Biochemist: The target is a competence protein from Planococcaceae, with the sequence MELDKHLVLWSLDKRSIYAVAGWYIKPFRSIILTSDGPIYSELKPSEVMQLFCVLHGASYKGREEATRILSNFRFNKKVPVMIASPDVAAFPTCSPSHLDCVWIFNQPMSFVEISETRTLIVFGDGQKLEVSVSVSLLEKQCSRMYSVIGYQMKQK
The starting minibinder is MKYKLEDILKFLASSPQAASNNGMGPEYNTVESLAEWWKEQYSEEELREIAEDYKDNFEEWLEKQ

This is the structural model for those sequences.
Amino acid sequence: MELDKHLVLWSLDKRSIYAVAGWYIKPFRSIILTSDGPIYSELKPSEVMQLFCVLHGASYKGREEATRILSNFRFNKKVPVMIASPDVAAFPTCSPSHLDCVWIFNQPMSFVEISETRTLIVFGDGQKLEVSVSVSLLEKQCSRMYSVIGYQMKQK
Amino acid sequence: MKYKLEDILKFLASSPQAASNNGMGPEYNTVESLAEWWKEQYSEEELREIAEDYKDNFEEWLEKQ
């Protein structure tokens, strides 16, 4: 708990976050990809996301609700969330409650199709992450994430 | 969690993303081999805790079996 809390604070203050995913090599439950490389956590991915969100003043669930309302209920499932407006946002690749869920952050990246159901994400510094979803899904989720950023900025 | 350990192992072994994240080689390309990998990594109690973390996902998966 204290180590993971320390890790989250350190990550938020010192580096860009690219992704949060499951990682099941004991004792770890998650991997956090950052501009300084991977960081491993004993928290599950959803708990890492919750901690990132709480450190910026609201729960993950509250941010999901905000996305639904601000999108005028156009986005209801797998919704992107604004973590620290306007600089930090993320989207899930599938249901946040799902073992397969990966959170992808608003960083420079490109998508390389491996198959109809698998994509290689290449981040701006060359770090890579394979996800078990299509390029089309990732492009849609990215578009939704940037819409969420736009909705939040519009509230000014 | 009081579900059968066999069902928990099959559920965990059904995750293509978890396998990919951990960089598992081609020898772990079946549900049976992935289930053995999960069983080697964790005690029964720990496997139940992991499944509990994803309880809604697991219960939905069970309904489809």
């Amino acid at each position: 708990m204290e180590l993971d809390k320390h890790l989250v604070l350190w990550s938020l203050d010192k580096r860009s976050i690219y992704a949060v995913a499951g990682w099941y090599i004991k004792p770890f439950r998650s991997i956090i990809l950052t501009s300084d490389g991977p960081i491993y956590s004993e928290l599950k991915p959803s708990e890492v996301m919750q901690l990132f969100c709480v450190l910026h003043g609201a729960s993950y669930k509250g941010r999901e609700e905000a996305t639904r309302i601000l999108s005028n209920f156009r986005f209801n499932k797998k919704v992107p969330v604004m973590i620290a407006s306007p600089d930090v946002a993320a989207f899930p690749t599938c249901s946040p409650s799902h073992l397969d869920c990966v959170w992808i952050f608003n960083q420079p990246m490109s998508f390389v199709e491996i198959s109809e159901t698998r994509t290689l994400i290449v981040f701006g510094d060359g770090q890579k992450l394979e996800v078990s979803v299509s390029v089309s899904l990732l492009e849609k989720q990215c578009s939704r994430m940037y819409s969420v950023i736009g909705y939040q900025m519009k509230q000014k | 969690m009081k579900y059968k350990l066999e069902d928990i192992l099959k559920f965990l072994a059904s995750s293509p993303q978890a396998a990919s994240n951990n960089g598992m080689g081609p020898e772990y390309n079946t549900v049976e081999s992935l289930a053995e990998w999960w069983k080697e990594q964790y005690s029964e109690e720990e496997l139940r805790e992991i499944a509990e973390d994803y309880k809604d996902n697991f219960e939905e998966w069970l309904e489809k079996q």

Structural biologist: All the structures and binding effects we discuss are computed predictions, and none is a measurement.

Biochemist: What does S15->D/A18->F do to the binder?

Structural biologist: Predicted affinity falls sharply, and the variant has no reliable pose. In the starting binder's first helix, S15 rests against target L99 and hydrogen-bonds to target D100, while A18 touches target Y24. Aspartate may repel D100 and phenylalanine may crowd Y24, but this pair cannot separate the effects.

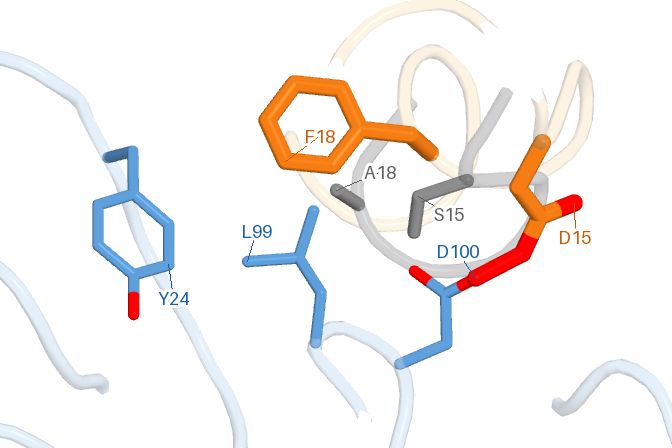
S15->D/A18->F near target Y24, L99 and D100, with old side chains gray, new ones orange and target residues blue. Throughout, dashed lines are the polar contacts of just the one model drawn; the text counts only contacts that most of the models share.

Biochemist: And Q17->H, in the same helix?

Structural biologist: Predicted affinity is about unchanged, so the starting design stays. Q17 hydrogen-bonds with target D100, E130 and S132 and packs against V102 and V131. Histidine keeps no consistent contact, and binder N21 and N57 each lose a hydrogen bond. The contacts don't explain why this costs so little.

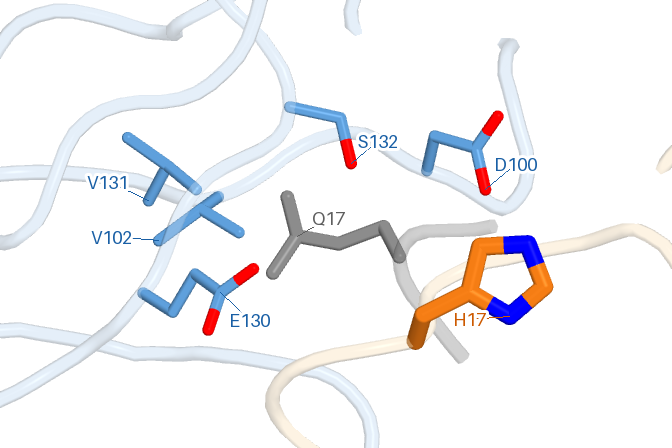
Q17->H with target D100, V102, E130, V131 and S132.

Biochemist: How does S20->N/Y54->I/N57->H compare?

Structural biologist: Predicted affinity falls, with no dependable placement on the target. Binder S20 only grazes target E130, but Y54, in a loop, covers target H98 and L99 and hydrogen-bonds to Y24. N57, in the fourth helix, bonds to target H98 and the L99 backbone. Losing the ring at 54 may hurt, though nothing isolates it.

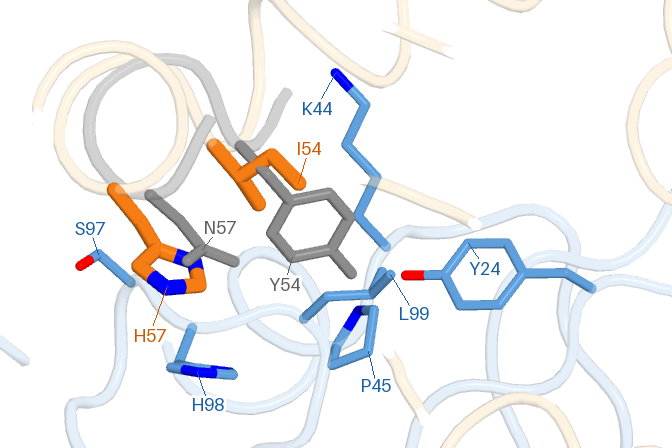
Y54->I and N57->H with target Y24, H98, L99 and nearby residues.

Biochemist: What about F11->L/P16->V/N57->R?

Structural biologist: There is a large fall in predicted affinity, and the pose becomes uncertain. In the first helix, F11 packs against target L99, and P16 against target D100 and S132. With N57 also replaced, all three substitutions disturb the grip on the target's H98 to D100 loop, so I can't single one out.

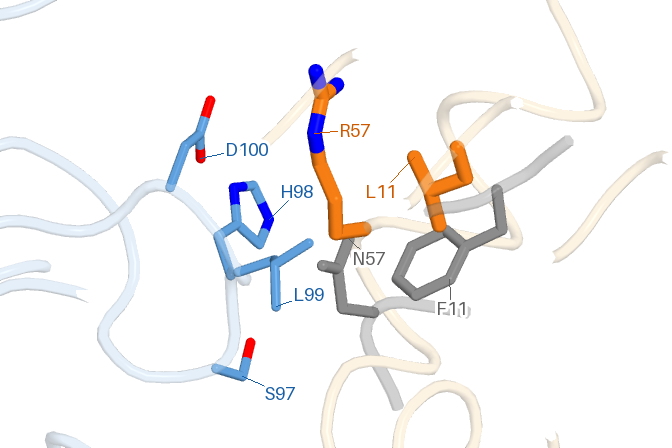
N57->R and F11->L beside target S97, H98, L99 and D100.

Biochemist: Suppose we take N21->E alone.

Structural biologist: Predicted affinity falls. N21, in the first helix, hydrogen-bonds to the backbone of target G22. Glutamate gives that up and merely brushes target E130, while binder N57 loses its bond to H98. A neutral amide probably suits this spot better than a negative charge beside another acid.

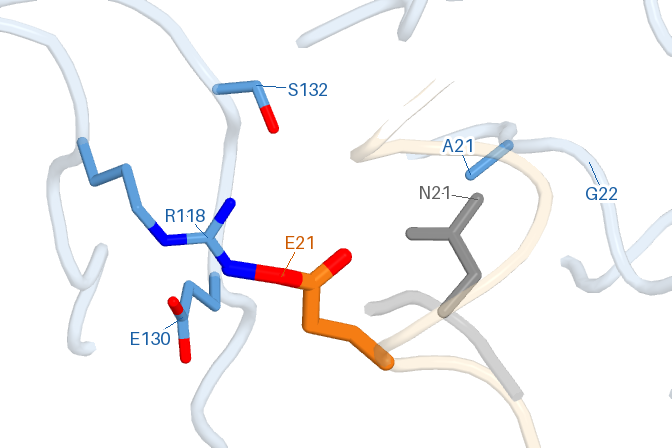
N21->E with target A21, G22, R118, E130 and S132.

Biochemist: What happens with I50->V?

Structural biologist: Predicted affinity holds roughly level, and the substitution is not kept. I50, in the third helix, leans on target R29, whereas the shorter valine scarcely reaches R29 or Y24. Binder Q17 and N57 also lose hydrogen bonds. The packing against R29 seems to contribute little.

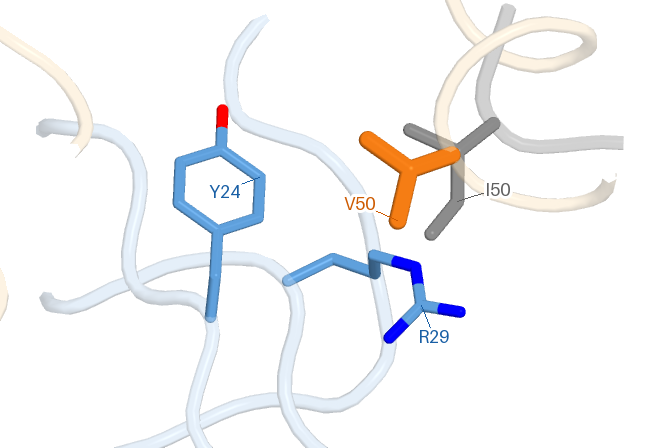
I50->V near target Y24 and R29.

Biochemist: How does N22->F/Q41->A/N57->S fare?

Structural biologist: Predicted affinity falls. At the binder's first-helix position 22, phenylalanine spreads over target W23, Y24 and I25 but cannot make asparagine's hydrogen bond to the Y24 backbone. Second-helix position 41 only skims target K26 either way. S57 bonds to target S97 instead of H98 and L99, and binder F11 and I50 lose their packing. The added hydrophobic contact apparently does not cover these losses.

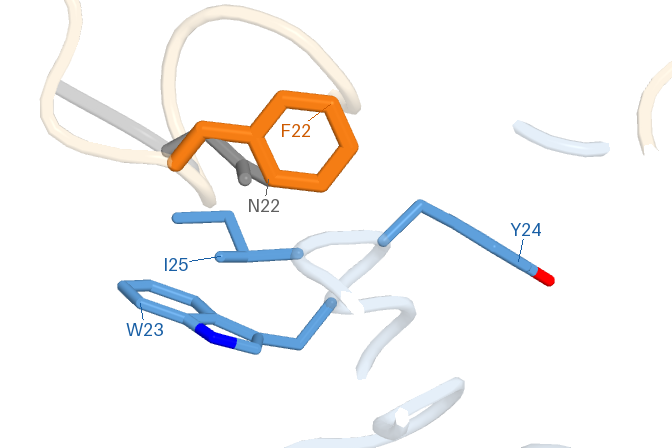
N22->F against target W23, Y24 and I25.

Biochemist: And F11->H/L12->A/S15->D?

Structural biologist: Predicted affinity falls steeply, leaving no trustworthy pose. All three original residues face target L99 from the first helix, although L12 hardly touches it. Making that face smaller and more polar plausibly strips the leucine of its cover, and the aspartate again lands where serine bonded to target D100.

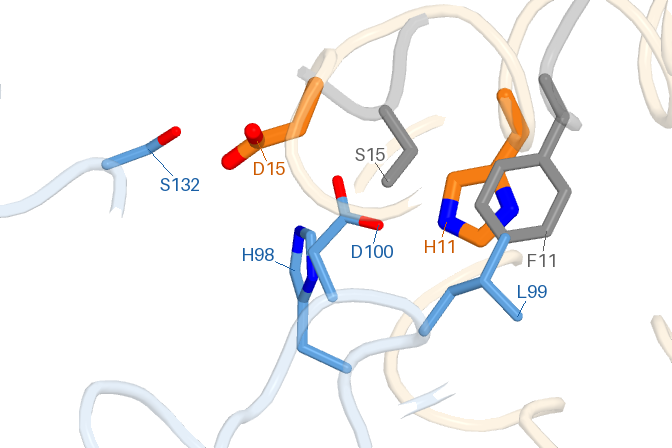
S15->D and F11->H with target H98, L99, D100 and S132.

Biochemist: What does D53->H give?

Structural biologist: Little change in predicted affinity, so the starting design remains the best design so far. D53, in the third helix, forms salt bridges with target R29 and K44. Histidine instead packs against target K44 and E47 and hydrogen-bonds to S46. Binder E49 picks up a salt bridge to K44, which may compensate.

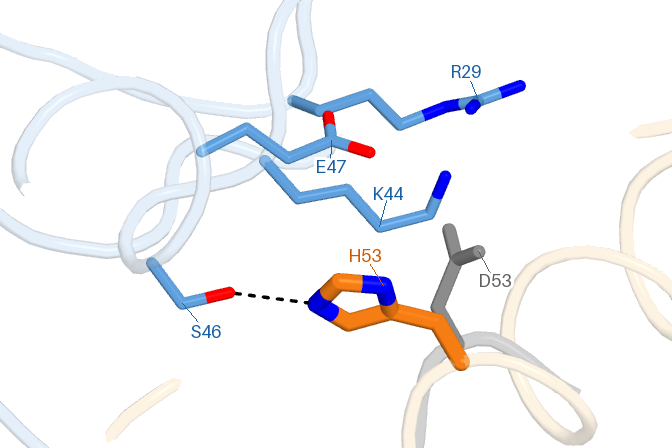
D53->H with target R29, K44, S46 and E47.

Biochemist: How about S15->N/P16->D?

Structural biologist: Predicted affinity falls a long way, and the binder cannot be placed with confidence. Both original residues touch target D100. An aspartate at 16 could repel it, and asparagine may be too large for serine's place beside target L99. Either or both could be responsible.

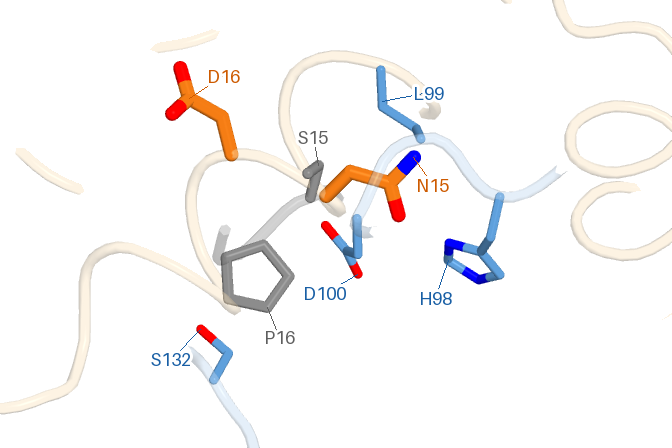
P16->D/S15->N, with the variant laid onto the earlier design's pose, near target H98, L99, D100 and S132.

Biochemist: What is the result of F11->D/W38->F?

Structural biologist: A large fall in predicted affinity, without a settled pose. Aspartate puts a charge where F11 covers target L99, and phenylalanine shrinks the second-helix ring that meets target Y24. Two hydrophobic contacts are altered together, and the binder's own core may suffer too.

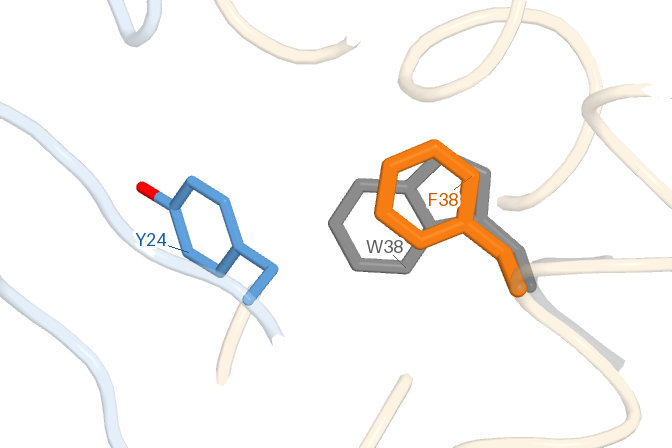
W38->F beside target Y24.

Biochemist: And K2->E/Q17->R/N57->E?

Structural biologist: Predicted affinity falls heavily, and no convincing pose emerges. K2, near the binder's N-terminus, has no lasting target contact, so suspicion rests more on the others. Arginine may fit poorly in Q17's place by target V102 and V131, and glutamate at 57 brings a negative charge toward the loop carrying target D100.

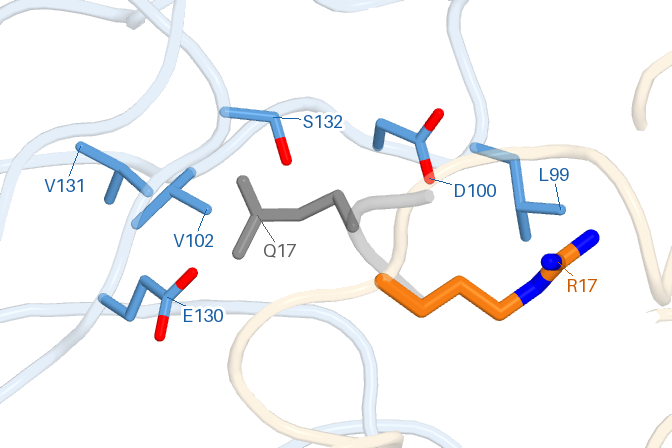
Q17->R with target L99, D100, V102, E130, V131 and S132.

Biochemist: What about P16->L/Y54->F?

Structural biologist: Predicted affinity rises, and this becomes the best design so far. F54 keeps the ring against target H98 and L99, without tyrosine's hydrogen bond to Y24. L16 only grazes target S132, where proline packed against it and D100. Binder N22 gains contact with target W23, while Q17 and N57 each lose a hydrogen bond. The contacts don't readily explain the gain. Leucine may steady the first helix, but neither substitution appears alone.

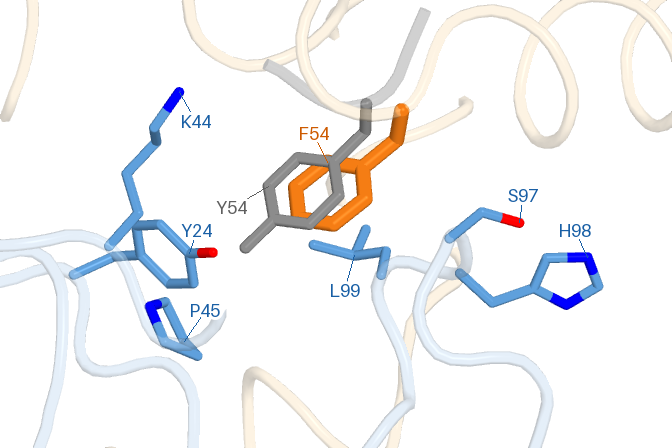
Y54->F with target Y24, H98, L99 and nearby residues.

Biochemist: With those two carried forward, what does A18->K do?

Structural biologist: Predicted affinity falls. Alanine touched target Y24, whereas lysine forms a salt bridge with target D100 and a backbone hydrogen bond with S132. The binder shifts, gaining contacts through M24, W38 and Q41, but F11 leaves target L99, and S15 and Q17 lose interactions with D100. The new salt bridge seems not to repay that rearrangement.

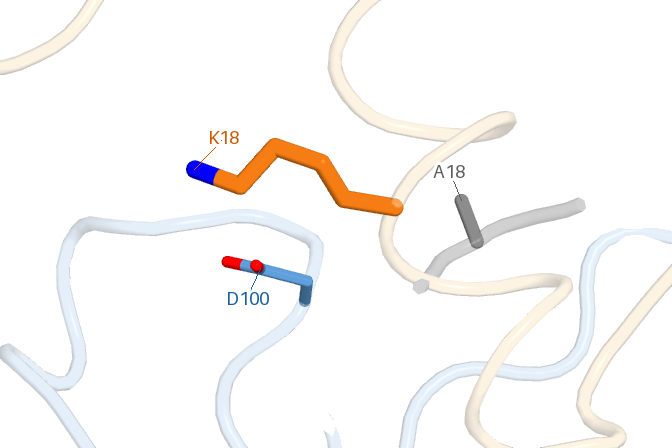
A18->K near target D100, with the old binder laid onto the new pose.

Biochemist: And S15->D by itself?

Structural biologist: Predicted affinity falls far below that of the best design so far. Serine's packing on target L99 and hydrogen bond to D100 disappear, and aspartate hardly reaches D100. The binder moves, with N21 and N22 engaging target E130 while F11 and Q17 lose packing. Charge repulsion is a likely cause, and it could also underlie the earlier variants containing D15.

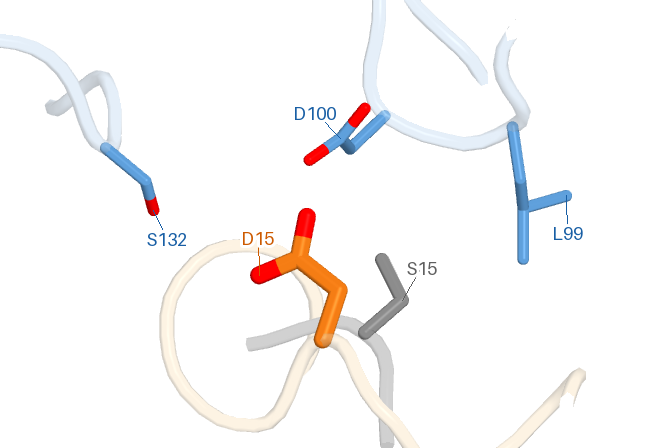
S15->D with target L99, D100 and S132.

Biochemist: What happens with A19->F?

Structural biologist: Predicted affinity rises, so F19 is carried forward. Alanine at this first-helix position made no regular target contact, but the ring lies against target A21, G22 and V102. Those small or nonpolar residues probably leave a hydrophobic surface with room for it. The pose shifts, and binder L16 now packs against target Y24, L99 and D100, though S15 loses its hydrogen bond to D100 and Q17 leaves D100 and V102.

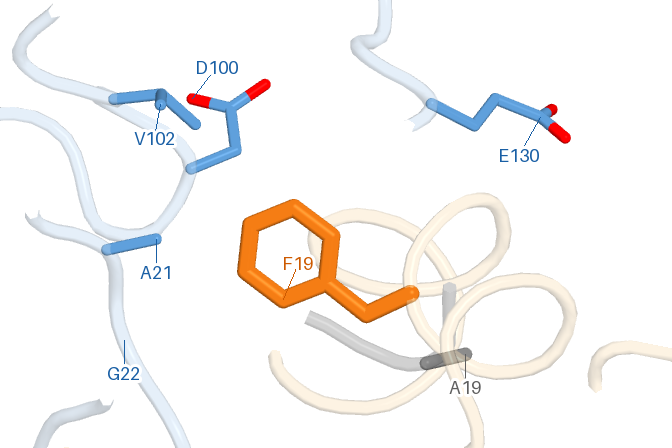
A19->F with target A21, G22, D100, V102 and E130.

Biochemist: On that background, how does I50->L/D53->E/N57->Q do?

Structural biologist: Predicted affinity rises again, and all three join the best design so far. L50 packs against target Y24, as I50 does in this pose, and E53 preserves the salt bridges to target R29 and K44. Q57 retains asparagine's contact with target H98 and its bond to the L99 backbone, adding packing on L99 and a hydrogen bond to D100. Binder Q17 and A18 also reach target R118. The longer amide is a plausible contributor, but the credit belongs to the set.

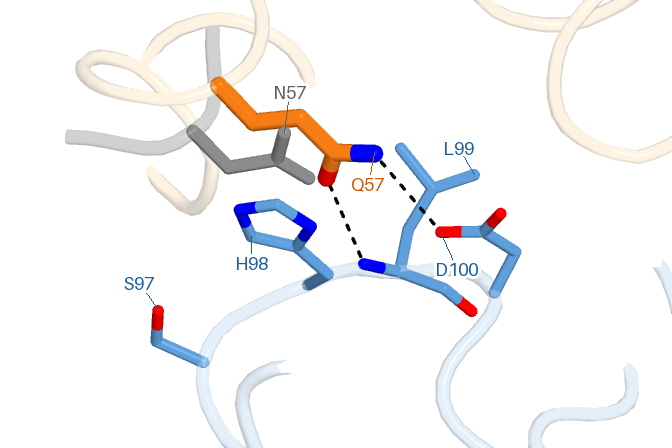
N57->Q beside target S97, H98, L99 and D100.

Biochemist: What about Q17->N/A18->E/N22->Q?

Structural biologist: Predicted affinity stays about where it was, and these substitutions are left behind. N17 loses the hydrogen bond to target R118, E18 touches only E130 of alanine's partners R118, E130 and V131, and Q22 lets go of target L129 and E130. Binder F11, S15 and L16 lose some packing too. New contacts from binder L12 to target L99, and from F19 to target I31 and L129, may balance this.

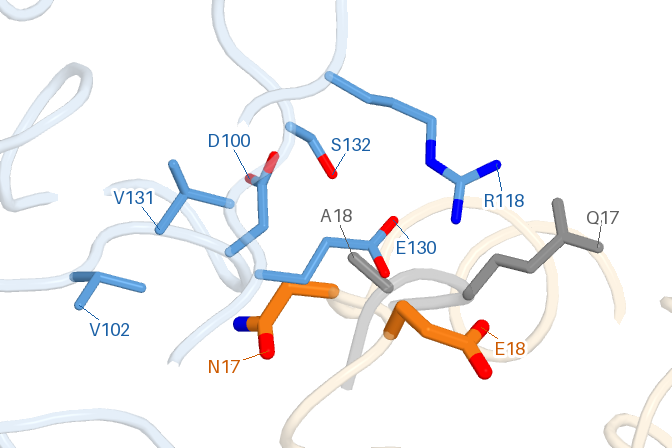
A18->E and Q17->N with target D100, V102, R118, E130, V131 and S132.

Biochemist: And Q57->R?

Structural biologist: Predicted affinity falls sharply. Arginine forms a salt bridge with target D100 and a hydrogen bond to H98, but gives up glutamine's packing and backbone bond at L99. Binder Q17 and A18 also part from target R118. Fitting closely against this loop appears to matter more than matching its charge.

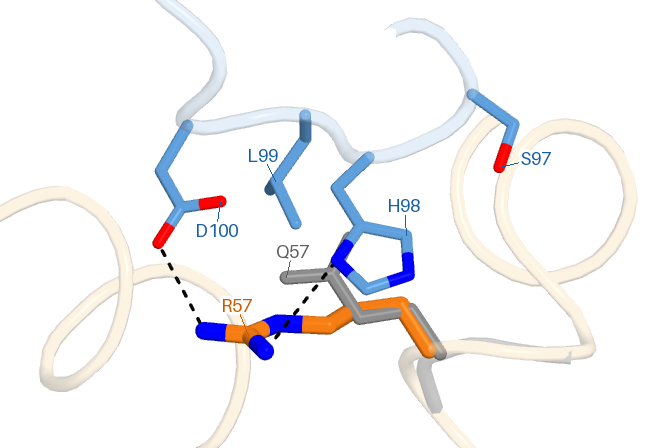
Q57->R beside target S97, H98, L99 and D100.

Biochemist: Which design is best overall?

Structural biologist: The one carrying P16->L/A19->F/I50->L/D53->E/Y54->F/N57->Q. Its predicted affinity is far above the starting design's, and its interface is modelled with confidence. Its sequence is MKYKLEDILKFLASSLQAFSNNGMGPEYNTVESLAEWWKEQYSEEELRELAEEFKDQFEEWLEKQ

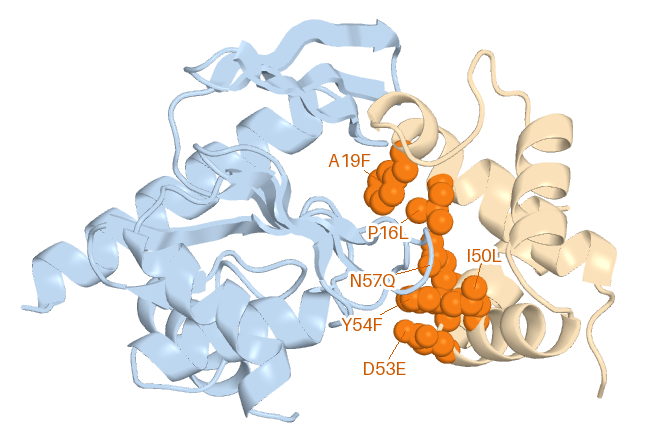
The whole final complex, with the target pale blue, the binder pale orange and side chains that differ from the start as orange spheres.

Biochemist: So what does this target want from a binder?

Structural biologist: The predictions favor hydrophobic cover for target L99, from binder F11, L16 and F54, with a small neutral serine at 15. They favor a neutral amide at 57, where glutamine reaches both the L99 backbone and D100. The clearest single gain comes from an aromatic ring at 19, over target A21, G22 and V102.

Around target Y24, the favored design places L16, M24, W38, Y42 and L50. Its acids, E46 and E53, face the target's basic K26, R29 and K44, although 53 tolerates histidine. Its amides at 17, 21 and 22 bond to target R118 and E130, with some leeway at 17 and 22.

The predictions argue against aspartate at 15 and glutamate at 21, both near target acids. They also disfavor lysine at 18 and arginine at 57, each of which gains a salt bridge to D100 while the binder loses some of its hold on L99.